# Designing a minibinder against a PadR family regulator

The target was a PadR family transcriptional regulator from Alphaproteobacteria.

Target sequence: MPFELGNWESQVRKGLLELVLLTLLQRGERYGYELVRATRDALGSAIIEGTVYPILTRLARDGLITHRWSTDDTAQPRKYYRLTADGIAVLKEMSDRWLKQDESIRRLLMESTR

Starting binder sequence: SSEWDRLEEAADQLFDKLDALKDGDGDDDDKADLKRRITATIARMENNDEKDEEAVALYKARLAKL

All structures and binding outcomes here were computed predictions, and none was tested by experiment.

## 1. E9R

The first swap reversed the charge of Glu9, in the binder's first helix, which lay against the target's Tyr53, Pro54 and Thr57 and hydrogen-bonded to Thr57. The variant ranked worse, so the starting binder remained the working design. No reliable binding pose emerged, but a long, positively charged side chain may have been a poor match for this uncharged patch.

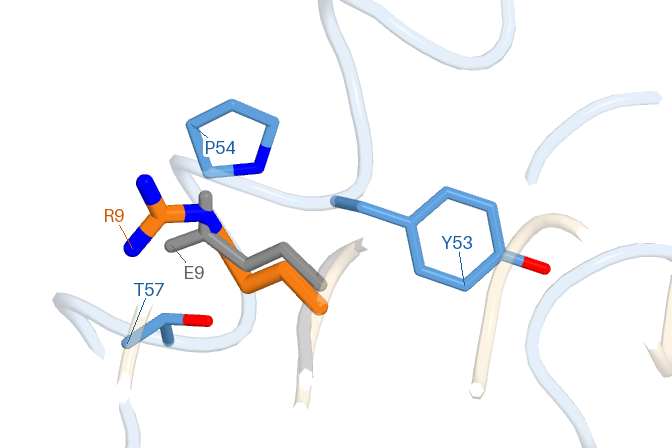
E9R beside the target's Tyr53, Pro54 and Thr57, with the old side chain gray, the new one orange and target residues blue. Here and below, any dashes link polar atoms that lie close in one sampled model; the description keeps to bonds found in a majority of the models.

## 2. A20P and R62M

The binder's Ala20, in helix 1, touched the target's Tyr33. Its Arg62, in helix 3, ran along the target loop of Gln76, Pro77 and Arg78, hydrogen-bonding to the Pro77 backbone. With proline and methionine in their places, predicted affinity was essentially unchanged, and neither swap was kept.

Pro20 made no lasting contact, while Met62 rested on the target's Trp69 and Pro77. Removing a positive charge near Arg78 may have offset the cost of putting proline in a helix.

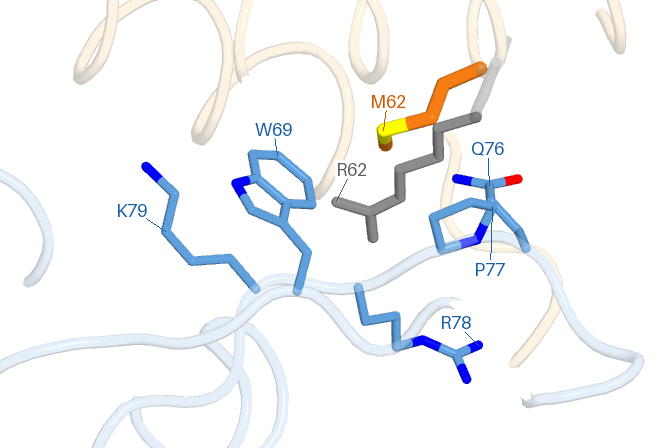
R62M with the target's Trp69, Gln76, Pro77, Arg78 and Lys79.

## 3. T39A and L58M

Thr39, in the binder's second helix, had no persistent contact with the target, whereas Leu58, in the third, leaned on the target's Trp69. Together the swaps were predicted to stabilize the complex, and this variant became the working design.

Ala39 likewise stayed out of the interface. Met58 reached the target's Pro77 as well as Trp69, and the binder's Ala61 also met Pro77. Flexible, nonpolar methionine plausibly suited these rings, though alanine could also have helped by favoring the helix. Neither swap was tested alone.

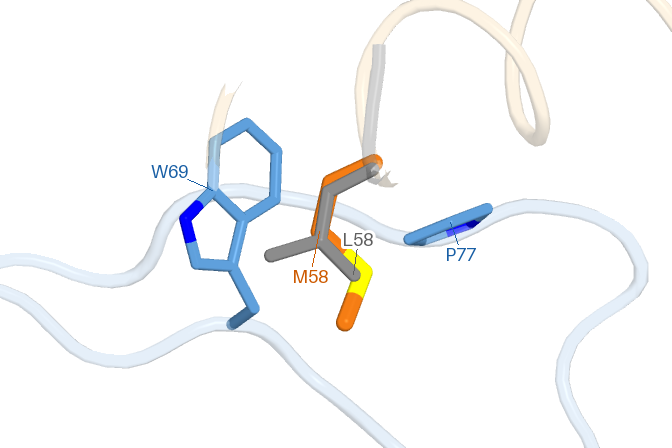
L58M next to the target's Trp69 and Pro77.

## 4. E9W

Tryptophan replaced the binder's Glu9, the residue facing the target's Tyr53, Pro54 and Thr57. Predicted affinity decreased sharply, and the swap was dropped. Trp9 still touched Tyr53 and Pro54 but lost Thr57, and hydrogen bonds from the binder to the target's Tyr33 and Gln76 also disappeared. Such distant losses suggested that the bulky ring had shifted the binder.

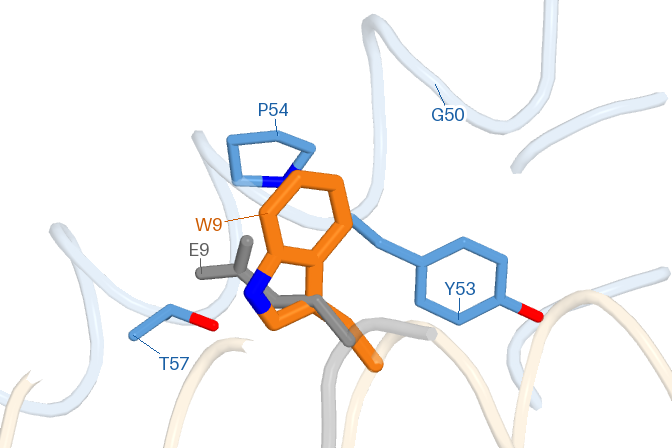
E9W among the target's Gly50, Tyr53, Pro54 and Thr57.

## 5. D5E

In the working design, Asp5 of helix 1 touched the target's Thr57 and formed a salt bridge with its Arg61. Lengthening it to glutamate left the ranking about level, so Asp5 stayed. Glu5 made the same contacts, suggesting that this end of the interface had room for either acid.

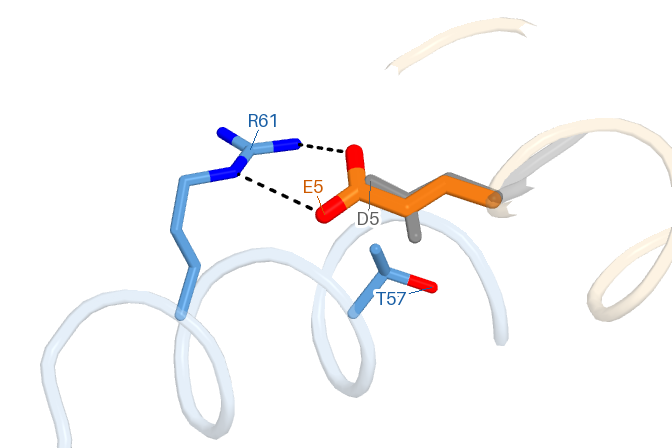
D5E near the target's Thr57 and Arg61.

## 6. M58Y

This swap put tyrosine where the binder's Met58 lay against the target's Trp69 and Pro77. It was predicted to destabilize the complex and was not retained.

Tyr58 kept those partners, reached the target's Arg78 and Lys79, and hydrogen-bonded to the Lys79 backbone. However, its binder neighbors lost contacts: Tyr59 with Trp69, and Ala61 with Pro77. The rigid ring seemed to have gained its contacts at their expense, a reason to judge a swap across the whole interface.

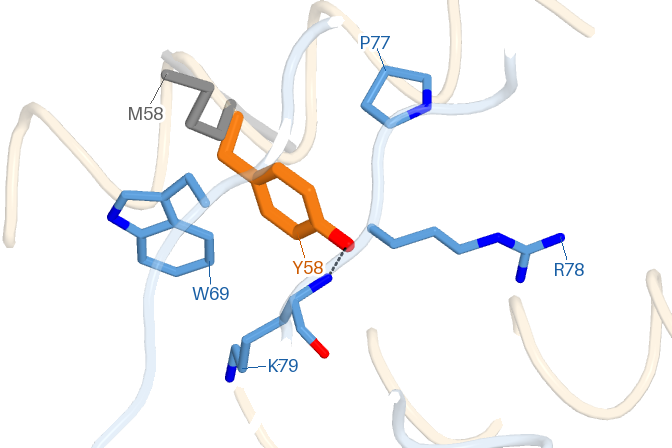
M58Y with the target's Trp69, Pro77, Arg78 and Lys79.

## 7. D12V

The binder's Asp12, midway along helix 1, sat against the target's Tyr53 and formed a salt bridge with its Lys79. With valine there, the variant ranked far worse and was discarded. It could not be placed on the target with confidence. The likely cost was the loss of negative charge beside Lys79, perhaps compounded by valine's low preference for helices.

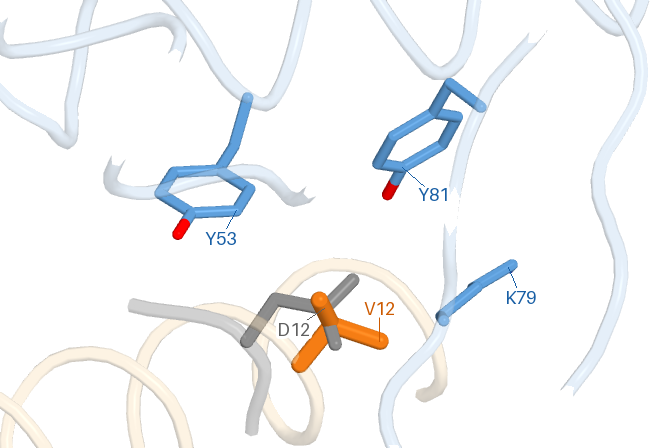
D12V beside the target's Tyr53, Lys79 and Tyr81.

## 8. E9F and K65F

Phenylalanine replaced both the binder's Glu9, on the target's Tyr53, Pro54 and Thr57, and its Lys65, late in helix 3. That lysine had touched the target's Ala75 and Gln76 and hydrogen-bonded to the Ala75 backbone. A large decrease in predicted affinity followed, and both swaps were rejected. The pose was uncertain. Trouble with a ring at position 9 would have echoed E9W, but K65F could also have contributed.

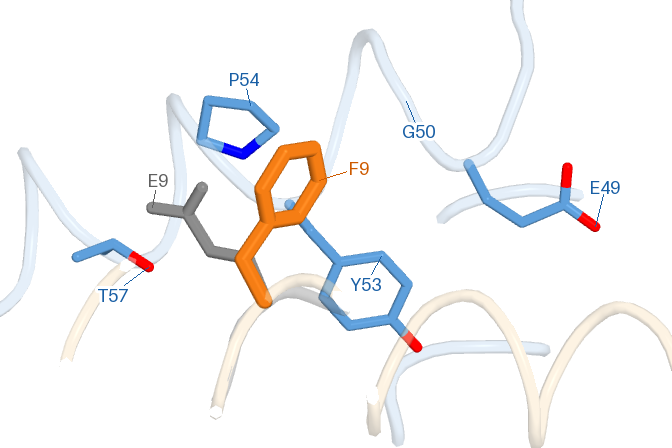
E9F with the target's Glu49, Gly50, Tyr53, Pro54 and Thr57.

## 9. E8L and L66F

Glu8, in binder helix 1, formed a salt bridge with the target's Lys79, while Leu66, at the binder's tail, only grazed the target's Gln76. Changing them to leucine and phenylalanine was predicted to destabilize the complex severely, so the working design stood. No dependable pose was found. Losing the salt bridge seemed the likelier cause, though the paired swaps left this unresolved.

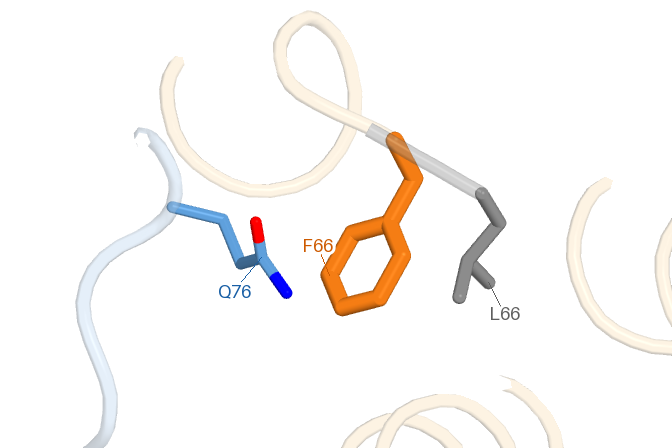
L66F near the target's Gln76.

## 10. E8M and M58K

Here methionine replaced the binder's Glu8, a partner of the target's Lys79, and lysine replaced its Met58, which covered the target's Trp69 and Pro77. The variant ranked much worse and was set aside. Its contacts could not be assigned reliably. One swap removed an acid near Lys79 and the other brought a charge to a largely nonpolar surface, so either could have done harm.

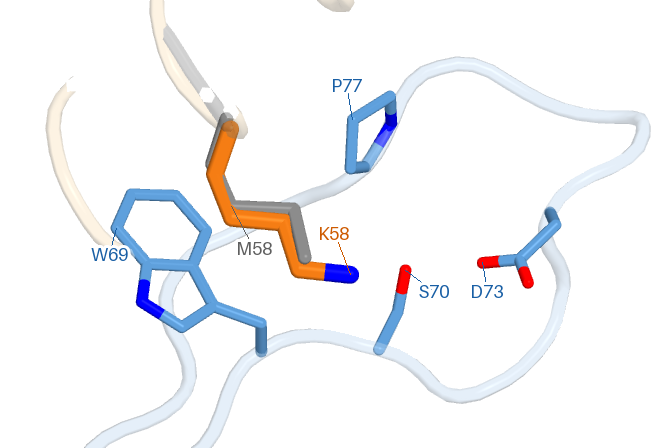
M58K with the target's Trp69, Ser70, Asp73 and Pro77.

## 11. Q13L

Gln13, in binder helix 1, rested against the target's Glu49 and Tyr53. Leucine made no appreciable difference to predicted affinity and was not carried forward. Leu13 touched the same residues, which suggested that this position supplied contact surface and had little need for the polar amide.

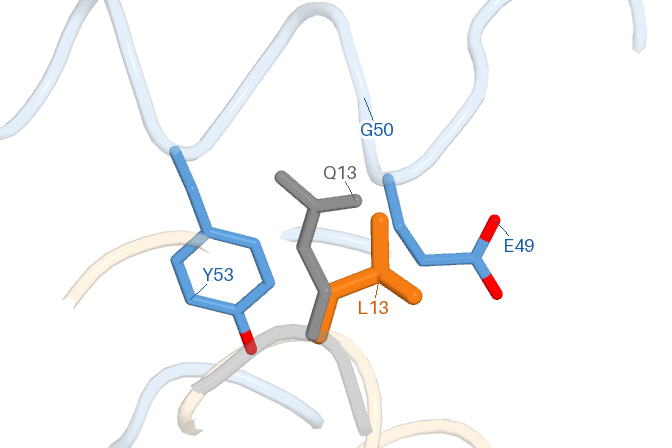
Q13L beside the target's Glu49, Gly50 and Tyr53.

## 12. D16S

Serine replaced Asp16 of binder helix 1, which touched the target's Tyr33, Glu49 and Tyr53 and hydrogen-bonded to Tyr53. Predicted affinity increased greatly, and D16S joined T39A and L58M in the working design.

Ser16 touched only Tyr53 and preserved the hydrogen bond. Elsewhere, the binder's Asp12 settled against the target's Lys79, its Lys17 met Glu49, and its Asp23 gained a salt bridge to the target's Arg37, although its Asp5 and Lys65 lost some contact. Aspartate had held a negative charge beside the acidic Glu49. A small, neutral hydroxyl probably relieved that repulsion while still satisfying Tyr53.

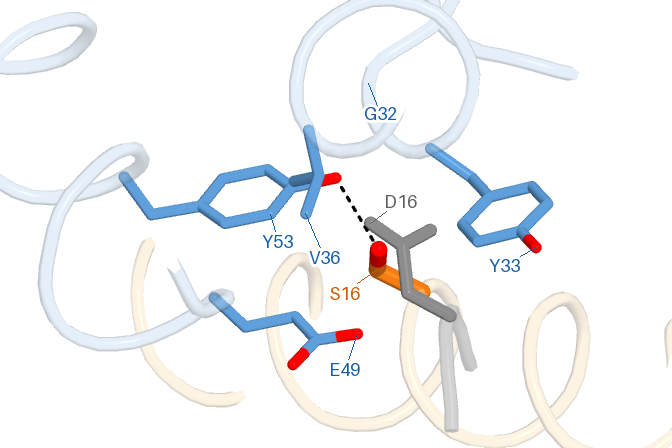
D16S among the target's Gly32, Tyr33, Val36, Glu49 and Tyr53.

## 13. E9I

In the new working design, Glu9 still lay on the target's Tyr53 and Pro54 and hydrogen-bonded to Thr57. The isoleucine variant ranked about equally, and Glu9 was retained.

Ile9 touched Pro54 and Thr57, while the binder's Asp5 regained Thr57 and its Glu54 reached the target's Trp69. Neither the charge nor the hydrogen bond of Glu9 therefore appeared essential in this background. The earlier swaps at this position had more plausibly suffered from bulk or, with arginine, positive charge.

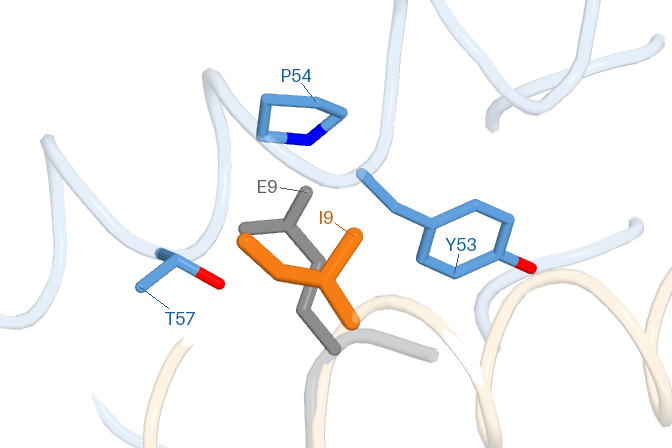
E9I against the target's Tyr53, Pro54 and Thr57.

## 14. E8P and R62K

Proline replaced the binder's Glu8, which paired with the target's Lys79. Lysine replaced its Arg62, which lay along the target's Gln76 and Pro77, close to Arg78. The combination was predicted to destabilize the complex greatly and was abandoned. It gave no trustworthy pose. Proline removed the acid and may have distorted helix 1, but the lysine's share of the effect was unknown.

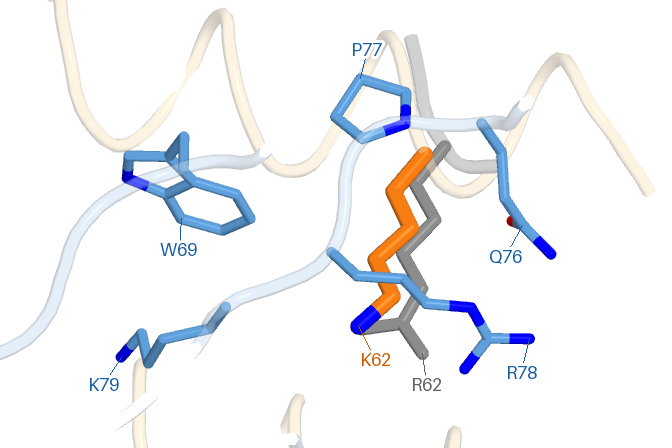
R62K, with the variant overlaid on the earlier design's pose, near the target's Trp69, Gln76, Pro77, Arg78 and Lys79.

## 15. R62H

This time the binder's Arg62, on the target's Gln76 and Pro77, was changed alone. Histidine ranked far worse, and arginine stayed. With no reliable pose, contacts could not explain the result. Methionine had been tolerated here alongside A20P, so the short, rigid ring may have mattered more than the loss of charge.

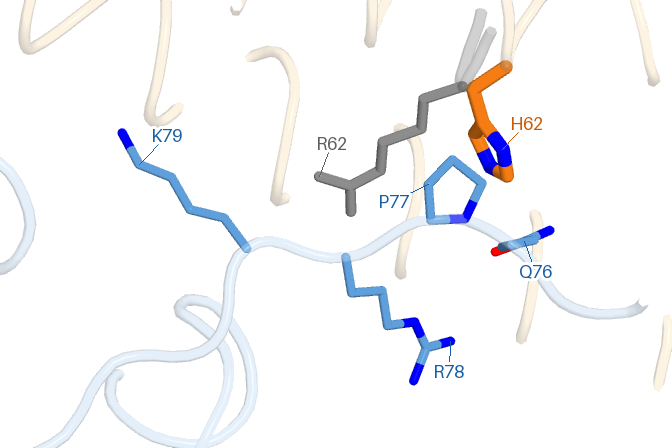
R62H beside the target's Gln76, Pro77, Arg78 and Lys79.

## 16. D12R and A20V

Arginine replaced the binder's Asp12, which touched the target's Tyr53 and paired with its Lys79, and valine replaced the binder's Ala20, next to the target's Tyr33. Predicted affinity decreased steeply, and neither swap was kept. The binding arrangement was unresolved. A positive charge facing Lys79 was a plausible cause, consistent with D12V, though valine might also have crowded Tyr33.

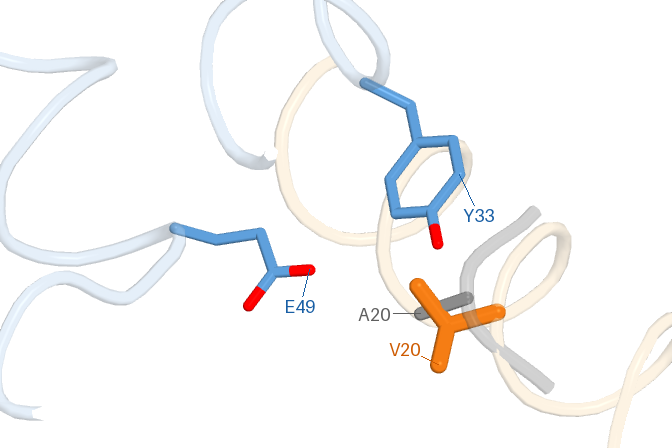
A20V near the target's Tyr33 and Glu49, with the variant superimposed on the earlier design's pose.

## 17. D12E

Glutamate lengthened the binder's Asp12, the acid lying against the target's Tyr53 and Lys79. The predicted stability of the complex hardly moved, and the working design was left as it was.

Glu12 still touched both residues but no longer formed the salt bridge, and the binder's Tyr59 lost its hydrogen bond to Lys79. New binder contacts with the target's Thr57, Trp69 and Ala75 may have compensated. Taken with the valine and arginine variants, this suggested that an acid near Lys79 mattered more than an exact salt bridge.

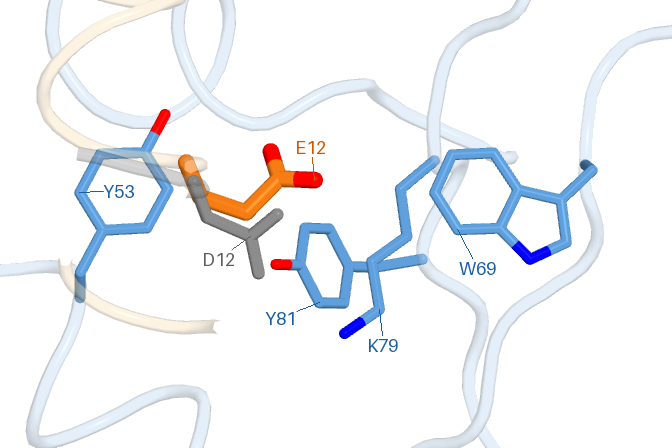
D12E with the target's Tyr53, Trp69, Lys79 and Tyr81.

## The best design and what the target favored

The best design came from variant 12. It carried D16S, T39A and L58M and ranked far better than the starting binder.

Final binder sequence: SSEWDRLEEAADQLFSKLDALKDGDGDDDDKADLKRRIAATIARMENNDEKDEEAVAMYKARLAKL

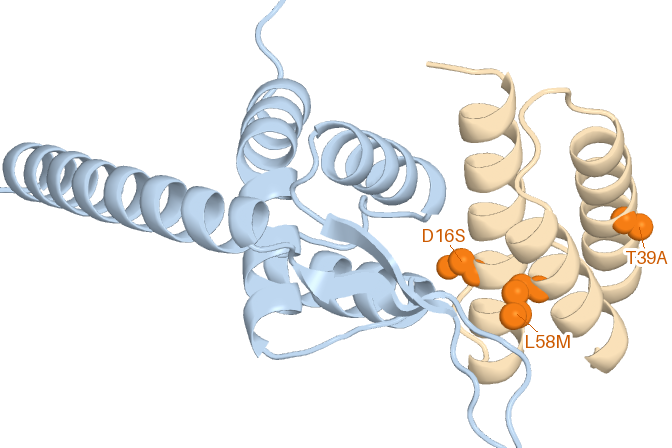
The whole final complex, with the target pale blue, the binder pale orange and the side chains changed from the start as orange spheres.

The predictions favored a binder that laid helix 1 across the target's Tyr53 and Tyr33 and helix 3 against its Trp69 and Pro77. The clearest preference was at binder position 16, where a small, neutral side chain could hydrogen-bond to Tyr53 without bringing negative charge to the target's Glu49.

Acids were favored near the target's Lys79, with either aspartate or glutamate serving at binder position 12. Glu8 probably mattered too, although it was never changed alone. The binder's Tyr59 also bonded to Lys79, and its Asp19 and Asp23 paired with the target's Arg78 and Arg37, respectively, but these positions went untested.

In helix 3, the predictions favored a flexible, nonpolar residue at 58, with methionine supported only alongside T39A. Position 62 accepted arginine or, in a paired swap, methionine. Helix 1 left some freedom, tolerating glutamate at 5, isoleucine at 9 and leucine at 13.

The predictions argued against large rings or arginine at binder position 9, loss of the acid at 12, aspartate at 16, tyrosine at 58 and histidine at 62.